# Side-chain swaps in a nanobody against a TrpR-like protein

The target was the bacterial TrpR-like protein YerC/YecD, possibly a single domain of it: MRKSQNQLNVSFKRQIEKTLAQAIADFNNLKEVNNFLKDFLTETEYEIFAKRLAVAYWLKKGRSYQNIKQNIKVSSATIAEVKQVMQKEGFKLALKKVEAEEWSNQWAERIMKFRKRIK

The starting nanobody, numbered sequentially rather than by an antibody scheme, was: QVQLVESGGGLVQPGGSLRLSCAASGRDLENVLILAMAWFRQAPGQGLEAVATIELFLGEKYYADSVKGRFTISRDNSKNTLYLQMNSLRAEDTAVYYCAAFARGRKLSIYWGQGTLVTVSS

Structure prediction before any mutation:
Amino acid sequence: MRKSQNQLNVSFKRQIEKTLAQAIADFNNLKEVNNFLKDFLTETEYEIFAKRLAVAYWLKKGRSYQNIKQNIKVSSATIAEVKQVMQKEGFKLALKKVEAEEWSNQWAERIMKFRKRIK
Amino acid sequence: QVQLVESGGGLVQPGGSLRLSCAASGRDLENVLILAMAWFRQAPGQGLEAVATIELFLGEKYYADSVKGRFTISRDNSKNTLYLQMNSLRAEDTAVYYCAAFARGRKLSIYWGQGTLVTVSS
């Protein structure tokens, strides 16, 4: 988004930003959030947001820059930028919402030990 | 919601190969976050056994010791299809094979296929 000479009054800027955050907080399920993201964001914006989250999570799980570049299709500069900002509290909260425990290892082990008759 | 349909089972001789497929579909498929998919099997008179699983966000794969080196789990994201390549089949691999998908919710939700029979016999 371009910075311009159309800067908003500080109080009104905060109101708009909080209004957006509240609208997002009021969604009830994945279907509503999916529809919002697909329609409200441009295709490029949505891809950028999704990739930022994925890069952060792969970094947290110890994946290399090369592995991330090849699979998520981002530049080394993007990975470095995400690594710097993923320490911020809001970013940490997003990662906790994605990480449903320690999915890759603990959950996979639980699946591999799952024993139940199917009728 | 999410429907899973297995195919590719059948009769095969020991040492042979089969490739199982599991197609995922449903009106709400795009509104369900699948975290992992797995193949399970149940031999006659036995409990359900996990065979292989793939975690979908990191792409990590896990196998039962009894099938390591012989079976390969994979998926085709463009077709919402999970595969199990089964090589060097043995009589002990005879079972009904089930596809399962593990979805995020308030607690873990599991979707099961109806199963496909694999018989390994001379």
């Amino acid at each position: 988004m371009r910075k311009s000479q159309n800067q908003l009054n500080v109080s009104f800027k905060r109101q708009i930003e909080k209004t957006l955050a509240q609208a997002i907080a009021d969604f009830n399920n994945l279907k509503e959030v999916n529809n919002f993201l697909k329609d409200f964001l441009t295709e490029t914006e949505y891809e950028i947001f999704a990739k930022r989250l994925a890069v952060a999570y792969w970094l947290k799980k110890g994946r290399s820059y090369q592995n991330i570049k090849q699979n998520i299709k981002v530049s080394s500069a993007t990975i470095a930028e995400v690594k710097q900002v993923m320490q911020k509290e809001g970013f940490k909260l997003a990662l906790k919402k994605v990480e449903a425990e320690e999915w890759s290892n603990q959950w996979a082990e639980r699946i591999m030990k799952f024993r139940k008759r199917i009728k | 919601q999410v429907q899973l349909v297995e195919s590719g089972g059948g009769l095969v001789q020991p040492g042979g190969s089969l490739r199982l497929s599991c197609a995922a579909s449903g009106r709400d498929l795009e509104n369900v976050l699948i975290l992992a998919m797995a193949w399970f099997r149940q031999a006659p008179g036995q409990g359900l056994e996990a065979v292989a699983t793939i975690e979908l966000f990191l792409g990590e794969k896990y196998y039962a010791d009894s099938v390591k080196g012989r079976f390969t789990i994979s998926r085709d994201n463009s077709k919402n299809t999970l595969y199990l390549q089964m090589n060097s089949l043995r009589a002990e691999d005879t079972a009904v094979y089930y596809c399962a998908a593990f979805a995020r919710g308030r607690k873990l939700s599991i979707y099961w296929g109806q199963g496909t029979l694999v018989t390994v016999s001379s």

All structures and binding effects described here came from computation, and none was measured.

## Trial 1: Asn31Asp + Glu60Asp

With Asn31Asp + Glu60Asp, predicted affinity was maintained. In CDR1, Asp31 still lay against target Lys31 but lost the hydrogen bond to target Asn34. In CDR2, the shorter Asp60 kept the salt bridge to target Arg63, suggesting that either acid could reach it. The starting design remained the baseline.

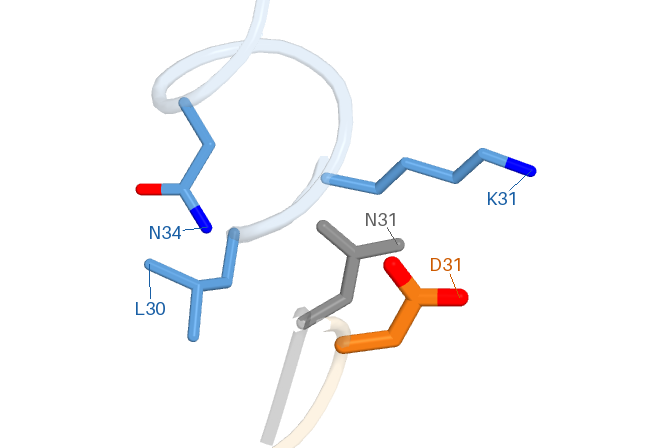
Asn31Asp beside target Leu30, Lys31 and Asn34, with the old side chain gray, the new one orange and target residues blue. Dashes in these pictures mark polar contacts in a single prediction; some don't hold up in repeat predictions, and the text doesn't count them.

## Trial 2: Ala36Leu + Arg104Glu

According to the structural model, Ala36Leu + Arg104Glu decreased binding. Ala36 had rested on target Trp107, and Arg104 in CDR3 had hydrogen-bonded to the backbone of target Lys97. The variant could not be placed reliably and was dropped. Leucine may have crowded the tryptophan, or glutamate may have failed to replace arginine as a hydrogen-bond donor.

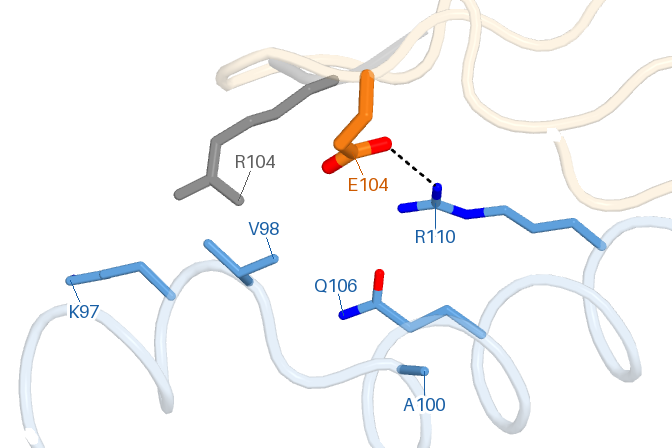
Arg104Glu with target Lys97, Val98, Gln106 and Arg110.

## Trial 3: Phe57Ile

Predicted binding after Phe57Ile was about the same. This CDR2 residue lost contact with target Ala54 but kept its packing against target Tyr57 and its backbone hydrogen bond to target Trp58. A branched aliphatic group apparently served about as well as the phenyl ring, and the baseline stood.

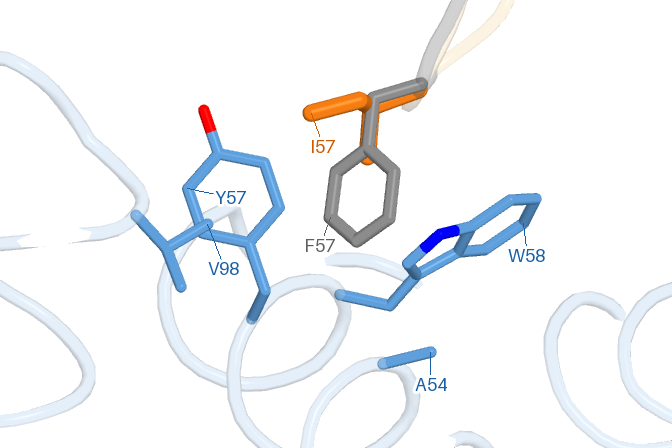
Phe57Ile among target Ala54, Tyr57, Trp58 and Val98.

## Trial 4: Glu55Asn + Phe57Tyr

Glu55Asn + Phe57Tyr amounted to a predicted gain for binding. In CDR2, Glu55 had lacked a steady partner, whereas Asn55 grazed target Glu102. The binder's new Tyr57 kept the contacts of phenylalanine, reached target Val98 and hydrogen-bonded to the backbone of target Ala54. The binder shifted, taking framework Phe40 and Leu48 off target Phe114.

The added hydroxyl may have anchored the loop, and removing an acid near target Glu102 may have eased repulsion. Neither swap was tested alone, and both entered the baseline.

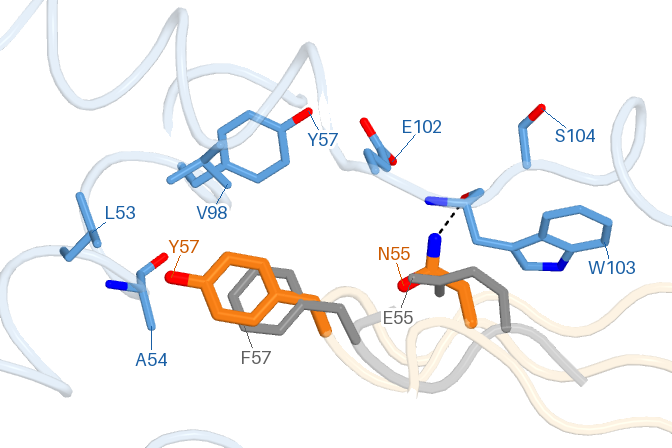
Glu55Asn + Phe57Tyr with target Ala54, Tyr57, Val98 and Glu102.

## Trial 5: Leu58Val + Phe102Leu

Within the binding loops, Leu58Val + Phe102Leu had a neutral influence on modelled binding. Like leucine, Val58 in CDR2 nestled against target Tyr57, Trp58 and Lys61, with a backbone hydrogen bond to target Arg63. In CDR3, Leu102 stayed on target Trp107 but exchanged target Ile111 for Trp103 as the pose moved. Smaller hydrophobic groups seemed adequate, but neither was kept.

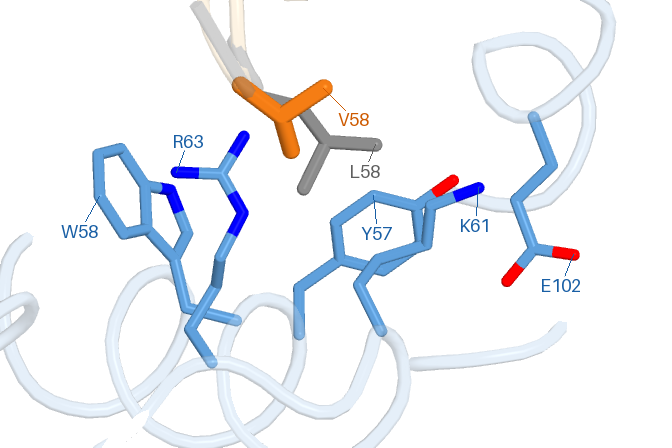
Leu58Val beside target Tyr57, Trp58, Lys61 and Arg63.

## Trial 6: Asn31Leu + Tyr57Ile

Asn31Leu + Tyr57Ile yielded a binder predicted to grip far less firmly than the baseline. The swaps removed the side chains that had hydrogen-bonded to target Asn34 and the backbone of target Ala54, and no dependable pose emerged. Isoleucine had earlier matched phenylalanine, so losing tyrosine's extra contacts may have contributed, although the size of the drop remained unexplained. The pair was discarded.

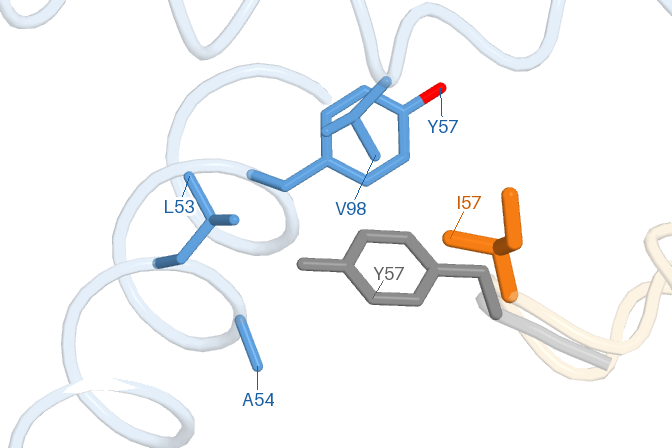
Tyr57Ile with target Leu53, Ala54, Tyr57 and Val98.

## Trial 7: Leu58Arg

With Leu58Arg, predicted affinity worsened. Arginine kept contact with target Tyr57 and the backbone hydrogen bond to target Arg63, but left target Trp58 and brought a positive charge close to target Lys61. Repulsion and poorer packing probably outweighed the contacts that the repositioned binder gained elsewhere. Leu58 stayed.

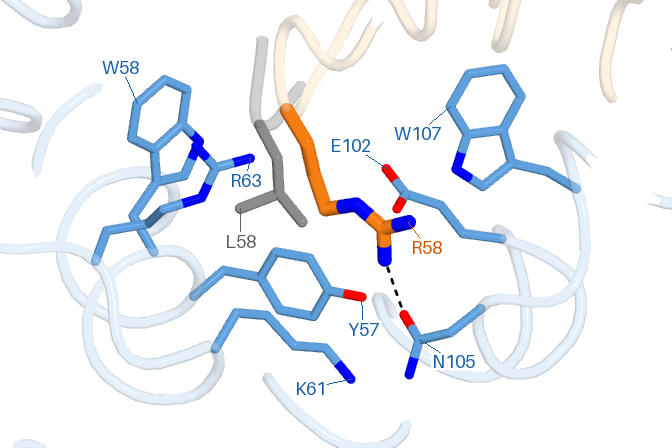
Leu58Arg near target Tyr57, Trp58, Lys61 and Arg63.

## Trial 8: Tyr57Glu + Leu108Arg

In the structural model, Tyr57Glu + Leu108Arg sharply decreased binding. Binder Tyr57 had fitted against target Ala54, Tyr57 and Val98, while Leu108 in CDR3 had leaned on target Trp107. The variant's placement was uncertain, but burying charges against these largely nonpolar surfaces would plausibly carry a heavy desolvation cost. The baseline was unchanged.

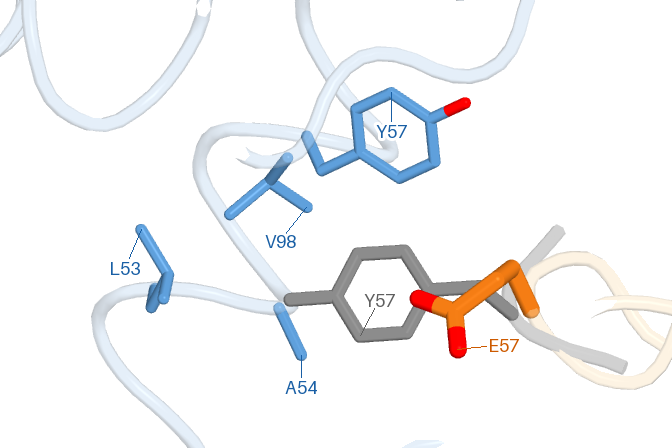
Tyr57Glu among target Leu53, Ala54, Tyr57 and Val98.

## Trial 9: Asn31Ile + Leu35Trp

Computed binding after Asn31Ile + Leu35Trp was essentially unchanged. Ile31 still touched target Lys31 but could not hydrogen-bond to target Asn34. Also in CDR1, Leu35 had packed against target Glu101 and Trp103, whereas Trp35 only brushed target Glu101, Asn105 and Trp107 in an altered pose.

Neither swap was kept. The hydrogen bond from Asn31 again looked dispensable, which pointed tentatively to position 57 as the larger problem in trial 6.

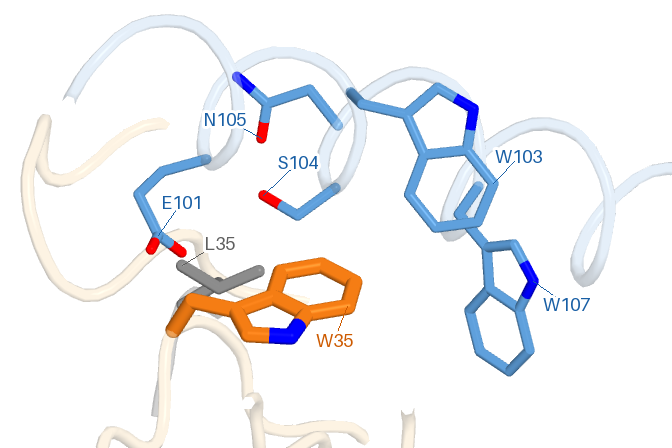
Leu35Trp beside target Glu101, Trp103, Asn105 and Trp107.

## Trial 10: Lys61Thr + Phe102Leu

Lys61Thr + Phe102Leu was, by prediction, a non-event for binding. Binder position 61 in CDR2 had no steady partner before or after. Leu102 held target Trp107 but lost target Ile111. As the binder resettled, its Ala38 met target Trp107 and its Leu108 withdrew, perhaps an even exchange. The baseline stood.

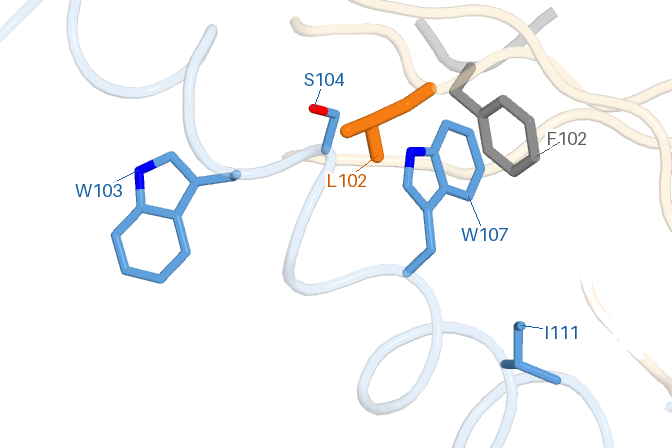
Phe102Leu with target Trp103, Trp107 and Ile111.

## Trial 11: Asn55Glu + Leu58Phe

Within CDR2, Asn55Glu + Leu58Phe disfavored modelled binding. The restored Glu55 lost the light contact with target Glu102. Phe58 added packing against target Arg63 but gave up the backbone hydrogen bond to it, and neighboring binder Tyr57 lost both target Val98 and its backbone bond to target Trp58. The bulkier ring may have unseated the loop, though the returning acid could also have contributed. Both swaps were dropped.

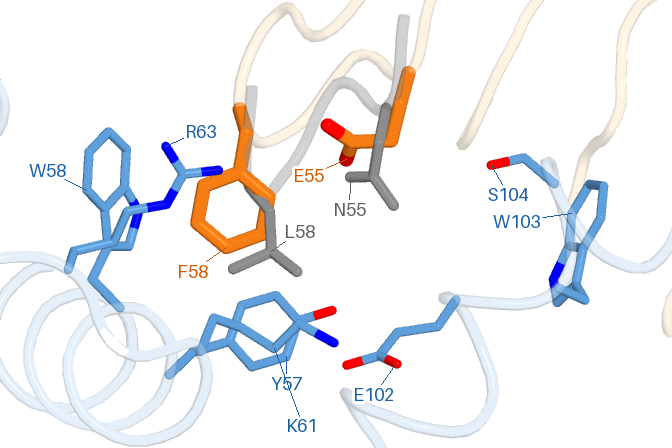
Asn55Glu + Leu58Phe with target Tyr57, Trp58, Lys61, Arg63 and Glu102.

## Trial 12: Tyr62Thr + Phe102Tyr

Tyr62Thr + Phe102Tyr gave a binder expected to grip about as firmly as the baseline. Position 62 in CDR2 made no lasting contact in either form. Tyr102, like leucine before it, retained target Trp107 and lost target Ile111, which framework Trp112 picked up as the pose changed. This surface seemed to accept several packing arrangements, and neither swap was carried forward.

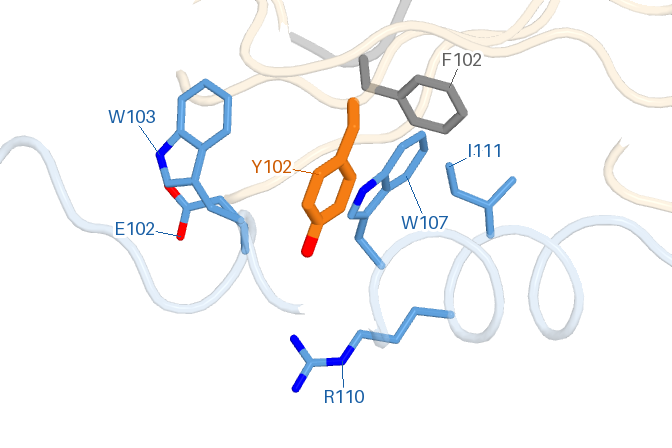
Phe102Tyr near target Trp103, Trp107, Arg110 and Ile111.

## Trial 13: Leu58Glu + Arg104Gln

With Leu58Glu + Arg104Gln, predicted affinity worsened greatly. In the baseline, Leu58 lay against target Tyr57, Trp58 and Lys61, and Arg104 formed a salt bridge with target Glu101. The variant gave no trustworthy pose and was set aside. Glutamate probably suited the aromatic patch poorly despite the basic residues nearby, and neutral glutamine could not preserve the ion pair, but their effects could not be separated.

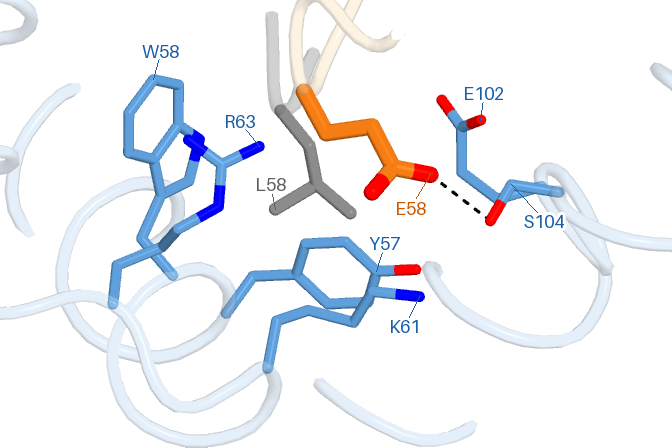
Leu58Glu beside target Tyr57, Trp58, Lys61 and Arg63.

## Trial 14: Ile54Trp

According to the model, Ile54Trp increased binding. Neither side chain at this CDR2 position steadily touched the target, so direct contacts did not explain the gain. The pose moved, with binder Glu30 switching its salt bridge from target Lys38 to Lys31, and binder Asn31 transferring its packing from target Lys31 to Asn29. Tryptophan may have acted indirectly by reshaping the loops. It joined the baseline.

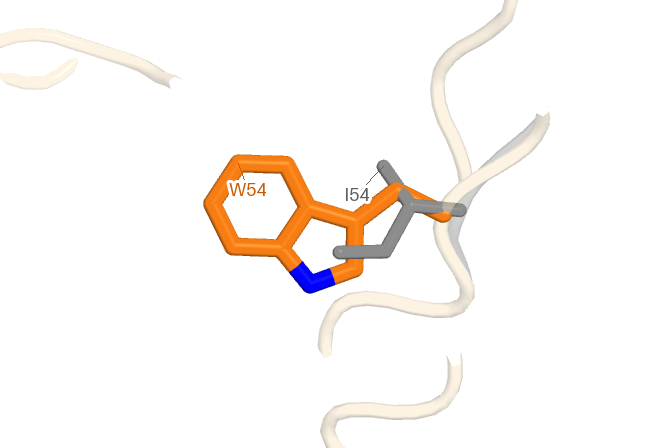
Ile54Trp, with no target residue close enough to be drawn.

## Trial 15: Gly59Leu + Ser109Glu

Predicted binding after Gly59Leu + Ser109Glu was stronger. In CDR2, Gly59 had only skimmed target Trp58, whereas Leu59 packed against it and target Asn71. In CDR3, Glu109 touched target Trp107 and Arg110 as lightly as serine had, while neighboring Ile110 gained contact with target Ile111. Leucine's added nonpolar surface offered a plausible explanation, but an acid near target Arg110 might also have helped. Both swaps were kept.

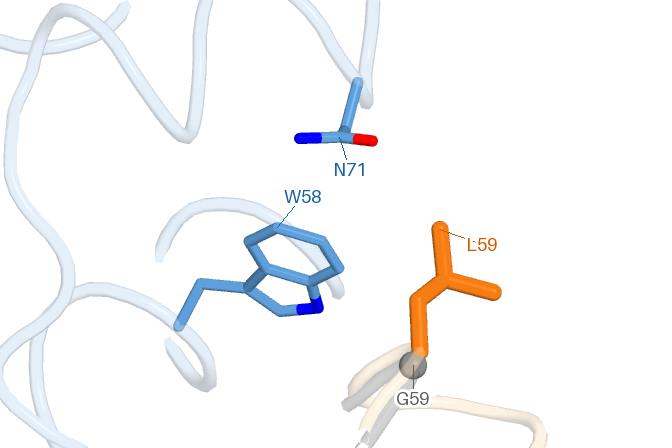
Gly59Leu with target Trp58 and Asn71.

## The final design

The best design carried Ile54Trp + Glu55Asn + Phe57Tyr + Gly59Leu + Ser109Glu: QVQLVESGGGLVQPGGSLRLSCAASGRDLENVLILAMAWFRQAPGQGLEAVATWNLYLLEKYYADSVKGRFTISRDNSKNTLYLQMNSLRAEDTAVYYCAAFARGRKLEIYWGQGTLVTVSS

It was predicted to bind far better than the starting nanobody, with moderate confidence in the modelled interface.

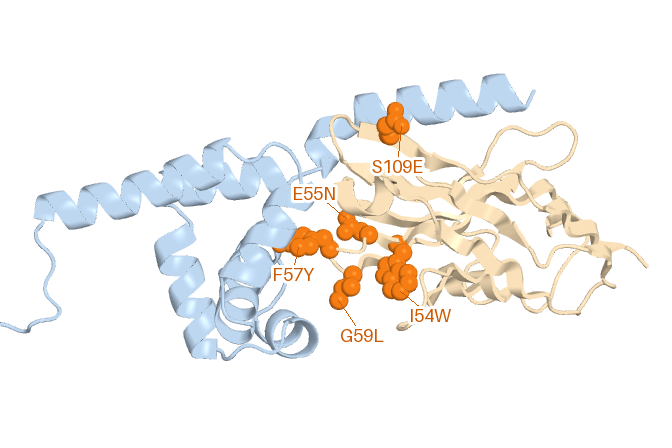
The whole final complex, with the target pale blue, the binder pale orange and side chains that differ from the start as orange spheres.

## What this target wanted from a binder

The predictions favored a CDR2 loop fitted closely around target Tyr57 and Trp58. On the binder, this meant tyrosine at 57 for packing and hydrogen bonding, a modest aliphatic residue at 58, and an acid at 60 facing target Arg63. Trp54 helped without steady contact, while Asn55 with Tyr57, and Leu59 with Glu109, were supported only as pairs.

A second, largely hydrophobic surface set binder Phe102, Leu108, Ile110 and framework residues against the target helix bearing Trp107, Ile111 and Phe114. Position 102 also accepted leucine or tyrosine, and binder positions 35, 61 and 62 tolerated the swaps tried.

The clearest thing to avoid was a positive charge at 58, beside target Lys61. Paired swaps also argued, less specifically, against acids at 55, 57 or 58, added bulk at 36 or 58, arginine at 108, and the loss of Arg104.